Recognition of a FeoA family protein by a nanobody

The surface covered by this nanobody lies on a FeoA family protein from Eubacteriales. It comprises a helix that is acidic at its start and largely nonpolar farther along, the neighboring strands, and part of a second helix. All structures and outcomes here come from a structure prediction model, not from measurement, and real binding may differ.

Target sequence: MVGTLVSGMMNEACKFEGTSDCSIKNLSEAEVDVEYTIKAIETDDEEMKSFLFTLGCYEGEKVTVISVLAENYVISVKDARYSIDLELAQAISV

Starting nanobody: QVQLQESGGGLVQPGGSLRLSCIASGRTDSIGVMGWFRQVPGKERTFVSGILWTRGTTYYVNSVKGRFTISRDRAKNTVYLQMNSLKPEDTAVYYCAAAERGEEFAYWGQGTQVTVSS

Computed backbone of the complex, before any changes:
Amino acid sequence: MVGTLVSGMMNEACKFEGTSDCSIKNLSEAEVDVEYTIKAIETDDEEMKSFLFTLGCYEGEKVTVISVLAENYVISVKDARYSIDLELAQAISV
Amino acid sequence: QVQLQESGGGLVQPGGSLRLSCIASGRTDSIGVMGWFRQVPGKERTFVSGILWTRGTTYYVNSVKGRFTISRDRAKNTVYLQMNSLKPEDTAVYYCAAAERGEEFAYWGQGTQVTVSS
């Protein structure tokens, strides 16, 4: 059964169908305090890749957005919290 | 083939400040990220701050955001860490680190002790 793409989903219109069309693309679209699994690191910037890998941001790892203020994100990866920006959040596909 | 040399550690009172410096030498043309890590005895090194070398974008472990500032001077192959409002929990050996583009950090300095104590 799909679907517990339940209340708190980013797209209310998707409640009716509960499909991958309701999923978010990257961490910048994430709900606060919802745990996601990293699908990929999607950037051509090799400096950003190096940094994200250092934080443990690999496919299959868990990530949670703890807070968002303007374009500043606090994220949790492997029980550590990091302050990142919108561009880095957009590079983390979930 | 990349050598890193830190300086600037020391003993300071809570609320005080220190500035760390790290000079990279050798084959530095492939460096894509530099940063700082710290280690408390008996624990693993943990990330403190990093700077993307070409773009200059900075990132921090959340506990130091607003107190620590990383910066770099590309012409001198030097990275700095300005540490303000220091707390006893900031006491650690601080390591400068560098990563080649697309790779994890692989180059490390010898470390400099920072001690925050009243």

At the start, the binder's CDR2 and CDR3 loops meet the target helix running from Glu46 to Leu55, while framework residues Tyr60 and Asn62 form backbone hydrogen bonds with target Ser83 and Arg81. Each variant is made from, and compared with, the working design, the best so far. Residues belong to the binder unless assigned to the target.

1. Phe105→Trp enlarges a CDR3 ring that rests on target Thr54. Predicted affinity falls. Tryptophan keeps that contact and adds a hydrogen bond, but framework Phe37 loses touch with the same threonine, suggesting that the larger ring disturbs nearby packing.

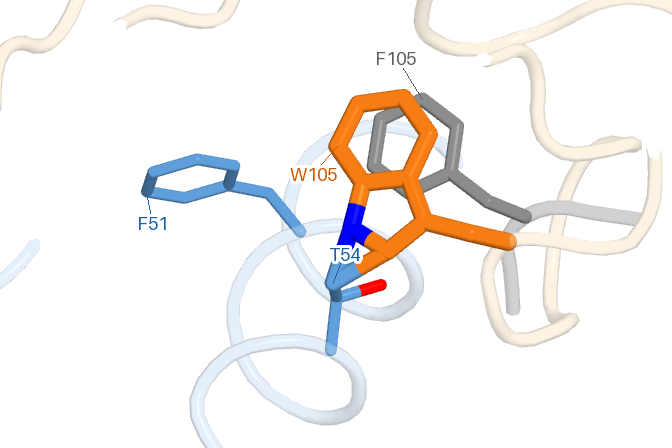
Phe105→Trp beside target Phe51 and Thr54, with the old side chain gray, the new one orange and target residues blue. Only one of the repeated predictions is pictured each time, with dashes for its possible hydrogen bonds; the discussion ignores those that don't recur across predictions.

2. Leu52→Phe in CDR2 accompanies Gly102→Ser in CDR3. The leucine lies against target Glu47, and the glycine backbone hydrogen-bonds to target Glu46 and Ser50. The calculation strongly disfavors the pair. The binder shifts position, with Phe52 against target Ser50 and Ser102 only grazing target Phe53. Added bulk at either site may prevent the original close approach.

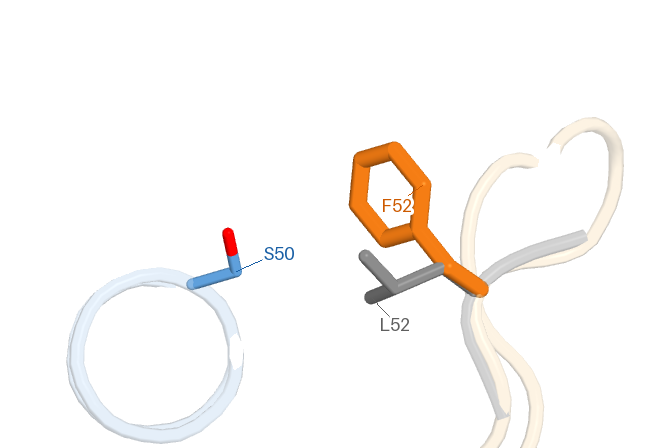
Leu52→Phe near target Ser50, with the earlier binder laid onto the new pose.

3. Arg55→Lys, Tyr59→Phe and Arg101→Leu come together. In CDR2, Arg55 forms salt bridges with target Asp45 and Glu87, while Tyr59 sits among target Phe51, Ile84, Asp85 and Leu88, hydrogen-bonding to the aspartate. Arg101 in CDR3 only brushes the helix. Predicted affinity falls sharply, and the binder cannot be placed reliably. Loss of the Arg55 guanidinium or the tyrosine hydroxyl could be responsible, but no replacement is isolated.

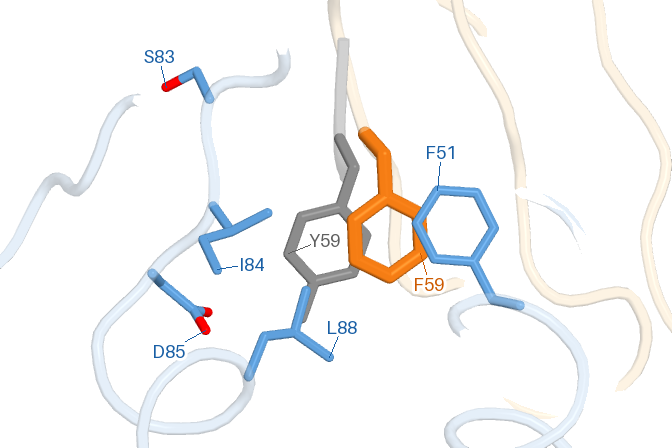
Tyr59→Phe among target Phe51, Ile84, Asp85 and Leu88.

4. Tyr59→Ile removes the ring from that same site, and Glu103→Thr alters a CDR3 residue with a backbone hydrogen bond to target Ser50. Together they are expected to reduce affinity greatly. Thr103 retains its bond, whereas Ile59 keeps target Phe51 and Leu88 but loses target Ile84 and Asp85. The shorter, hydroxyl-free side chain at 59 is therefore the likelier cause.

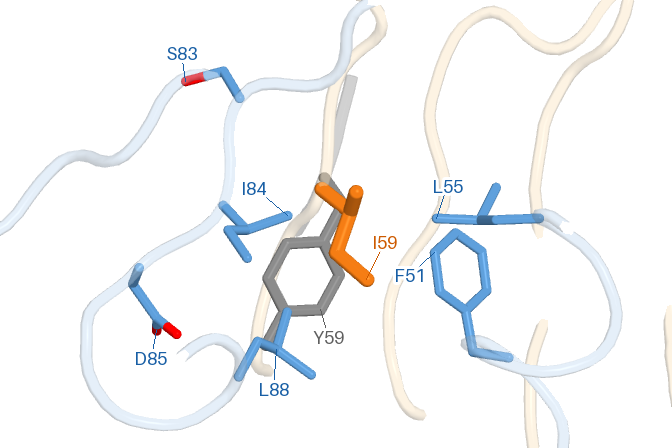
Tyr59→Ile with target Phe51, Ile84, Asp85 and Leu88.

5. Leu52→Trp and Gly102→Glu revisit the leucine beside target Glu47 and the glycine bonded to target Glu46 and Ser50. The combination is predicted to weaken binding severely. No dependable arrangement emerges. Crowding is again plausible, perhaps compounded by a negative charge near the acidic end of the helix.

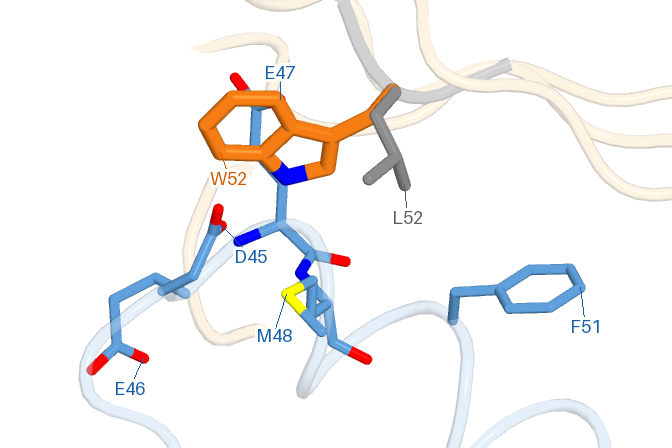
Leu52→Trp, laid onto the earlier pose, near target Glu47, Met48 and Phe51.

6. Arg55→Ile alone replaces the salt-bridge partner of target Asp45 and Glu87. Predicted affinity drops steeply. The binder's position becomes uncertain, suggesting that the arginine anchors it to these two carboxylates as a short hydrocarbon cannot.

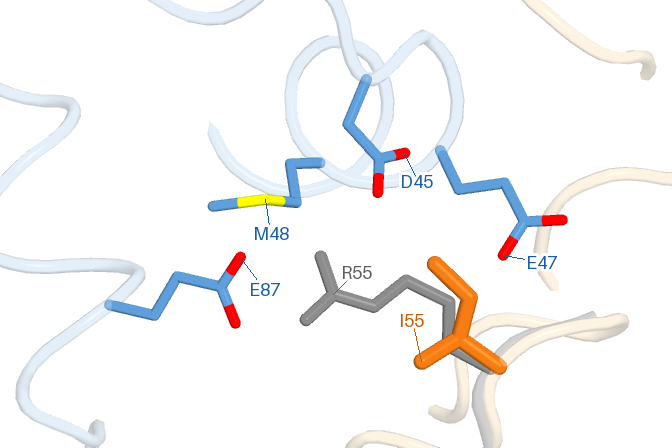
Arg55→Ile, laid onto the earlier pose, near target Asp45 and Glu87.

7. Ala106→Ser adds a hydroxyl at a CDR3 position with no persistent target contact. Predicted affinity is essentially unchanged, and alanine stays. Serine also finds no partner, which probably explains the indifference.

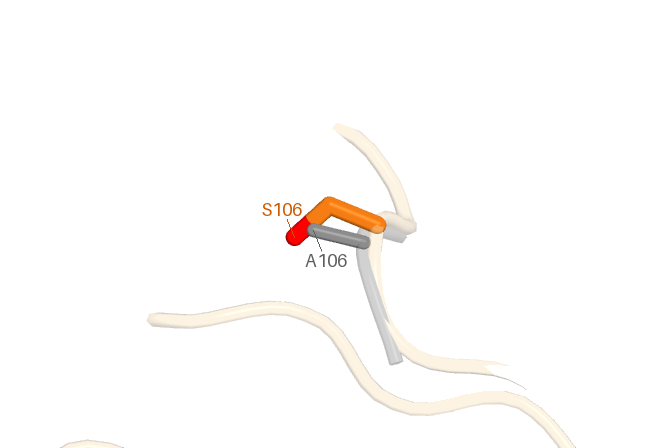
Ala106→Ser, with no target residue close enough to draw.

8. Glu103→Leu removes a charge from a residue bonded through the backbone to target Ser50. The calculation shows no clear preference, so glutamate remains. The bond survives, as it did with threonine, and apparently depends little on the side chain.

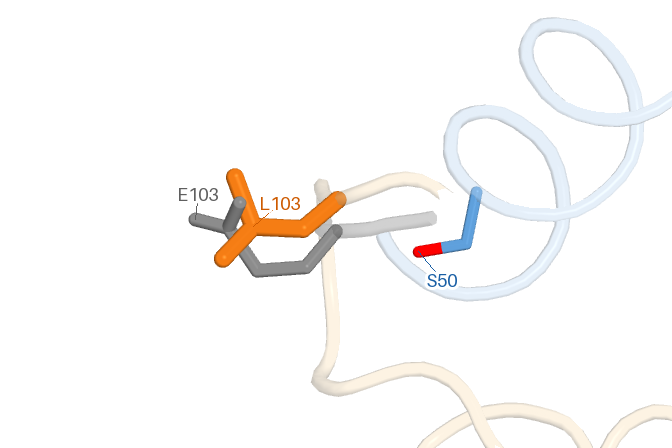
Glu103→Leu beside target Ser50.

9. Glu100→Pro, Glu104→Pro and Phe105→Ile remodel CDR3. Glu100 has a backbone hydrogen bond to target Ser50, Glu104 touches target Phe53 and hydrogen-bonds to target Tyr58, and Phe105 rests on target Thr54. Predicted affinity rises, and this becomes the working design. Those contacts persist except for the bond to the tyrosine; in addition, Val33 meets target Ser50 and Phe51, and Leu52 meets target Met48. Proline may stiffen the loop, or isoleucine may fit the helix better, but their contributions cannot be separated.

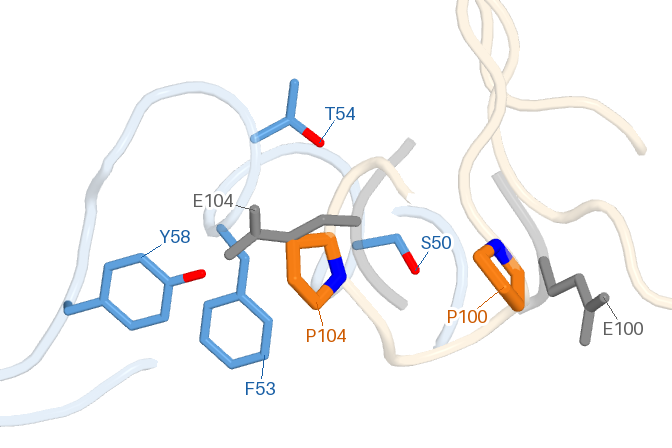
Glu104→Pro and Glu100→Pro with target Ser50, Phe53, Thr54 and Tyr58.

10. Arg55→Asp reverses the charge facing target Asp45 and Glu87. With it come Arg101→Asn, at a residue now resting on target Glu46, and Glu103→His, at one bonded to target Ser50. The set is expected to reduce affinity substantially. No reliable complex is obtained. Repulsion between Asp55 and the target acids is a reasonable inference, although the other replacements may contribute.

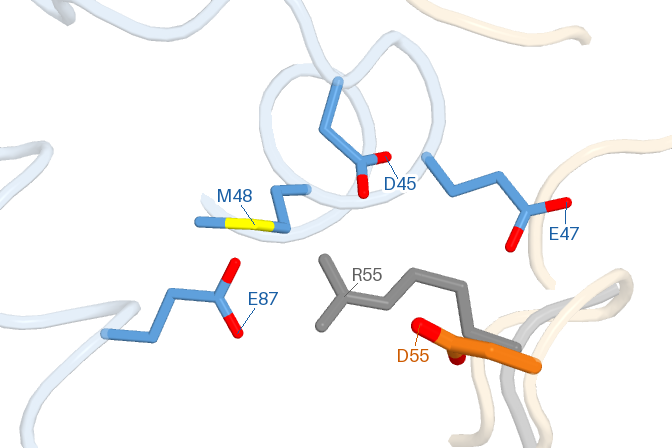
Arg55→Asp, laid onto the earlier pose, near target Asp45 and Glu87.

11. Gly32→Ala adds a methyl group where CDR1 skims target Glu47, while Pro100→Glu restores the original residue at a backbone link to target Ser50. The calculation favors the pair, and both enter the working design. Ala32 now lies against target Glu47, and Glu100 keeps the link. Hydrogen bonds appear from Lys65 to target Ser83 and from the Ile105 backbone to target Thr54, though Val33 and Asn62 each give up a contact. The methyl may fill a small gap, but the restored glutamate could also help.

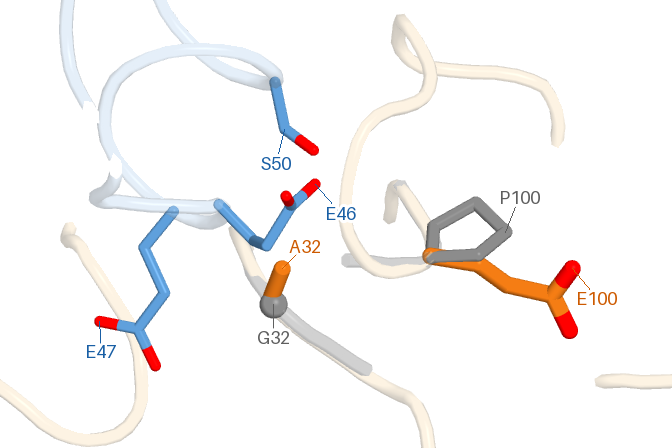
Gly32→Ala and Pro100→Glu near target Glu46, Glu47 and Ser50.

12. Pro104→Ile changes the CDR3 residue lying on target Phe53. Predicted affinity falls markedly. Isoleucine touches both target Phe53 and Tyr58, so the contacts do not explain the result. Proline's restriction of the backbone may matter more in this loop than extra contact.

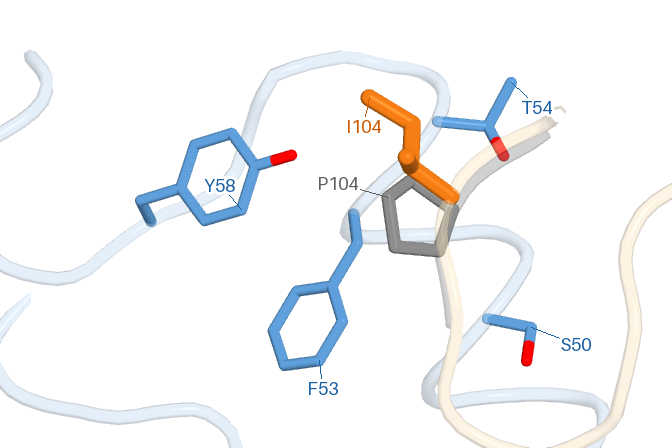
Pro104→Ile beside target Phe53 and Tyr58.

13. Arg55→Tyr, Ala99→Arg and Pro104→Glu alter, respectively, the partner of target Asp45 and Glu87, a CDR3 residue just reaching target Ser50, and the proline on target Phe53. The variant is strongly disfavored by the calculation. Its placement is unresolved. Lost salt bridges, a looser loop and new bulk at 99 are all possible causes.

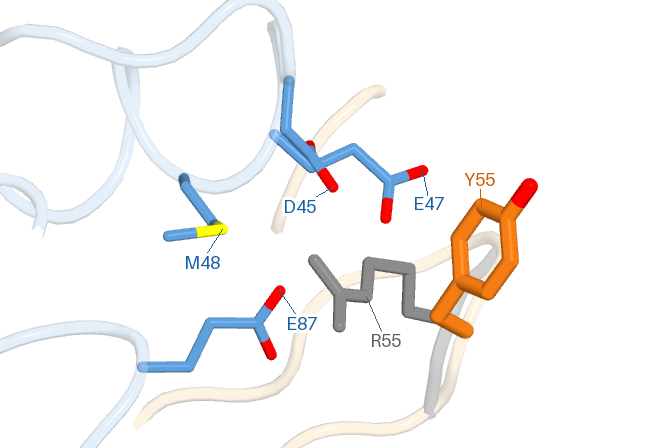
Arg55→Tyr, laid onto the earlier pose, near target Asp45 and Glu87.

14. Asp29→Ser in CDR1 and Ala106→Ser in CDR3 affect residues without lasting target contacts. Predicted affinity holds about level, and neither is retained. Both serines remain outside the interface, where they presumably have little influence.

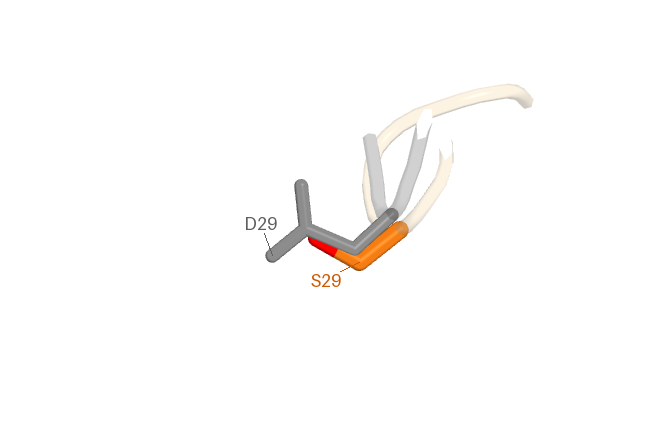
Asp29→Ser, with no target residue within drawing range.

15. Thr54→Asn changes a CDR2 residue that engages target Glu47 through backbone and side-chain hydrogen bonds. Little change in affinity is expected, so threonine stays. Asparagine preserves both bonds and adds some packing, suggesting that either small polar side chain serves.

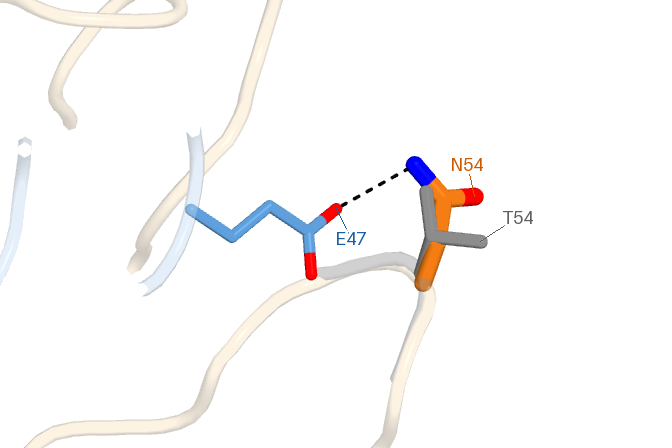
The binder's Thr54→Asn beside target Glu47.

16. Tyr59→Arg replaces the ring among target Phe51, Ile84, Asp85 and Leu88, and Pro104→Ile replaces the proline on target Phe53. The pair is predicted to weaken binding greatly. The model settles on no trustworthy orientation. Arginine may suit the largely nonpolar site poorly, but Pro104→Ile carried a large penalty alone, leaving arginine's share unknown.

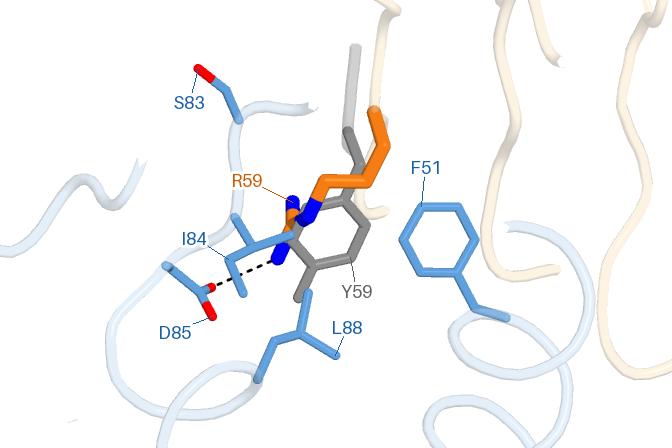
Tyr59→Arg among target Phe51, Ile84, Asp85 and Leu88.

17. Thr58→Ala trims a CDR2 residue that has no sustained contact with the target. Predicted affinity rises, and the replacement is kept. Alanine likewise stays clear of the target, and framework Val61 loses its contact with target Tyr82. The contacts offer no explanation, although an indirect effect on neighboring Tyr59 is conceivable.

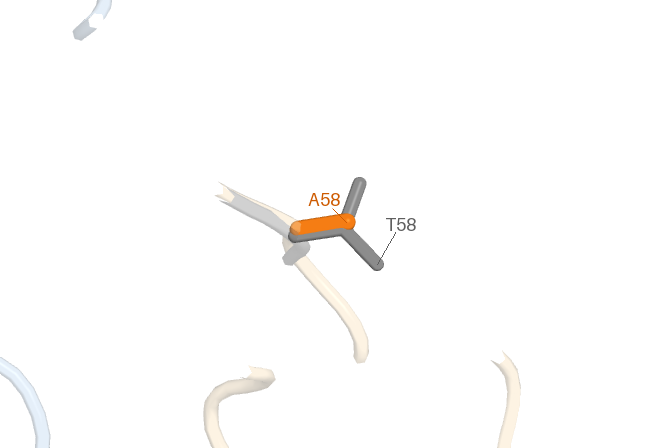
Thr58→Ala, with no target residue near enough to show.

This last variant is the best overall, with predicted affinity far above that of the starting nanobody. It carries Gly32→Ala, Thr58→Ala, Glu104→Pro and Phe105→Ile.

Final nanobody: QVQLQESGGGLVQPGGSLRLSCIASGRTDSIAVMGWFRQVPGKERTFVSGILWTRGTAYYVNSVKGRFTISRDRAKNTVYLQMNSLKPEDTAVYYCAAAERGEPIAYWGQGTQVTVSS

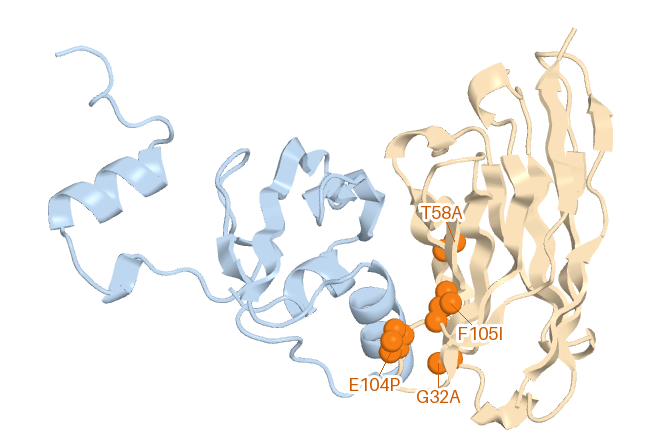
The final complex, with the target pale blue, the binder pale orange and side chains that differ from the start as orange spheres.

Against this target, the predictions favor two anchors in CDR2: arginine at 55, spanning target Asp45 and Glu87, and tyrosine at 59, combining nonpolar packing with a hydrogen bond to target Asp85. The evidence for arginine is firmer, since tyrosine was never replaced alone. Threonine or asparagine at 54 suits target Glu47. Phe47, Tyr60 and Asn62 provide framework contacts that were never varied.

Along the target helix, the predictions favor a CDR3 that makes backbone hydrogen bonds to target Glu46 and Ser50 and sets Pro104 against target Phe53. Ala32 and Ile105 are favored within combinations, and Ala58 on its own, while positions 29, 103 and 106 appear tolerant. The calculations argue against replacing Arg55 or Tyr59, enlarging Leu52 and Gly102 together, and introducing isoleucine at 104 or tryptophan at 105, even though these last two add contacts.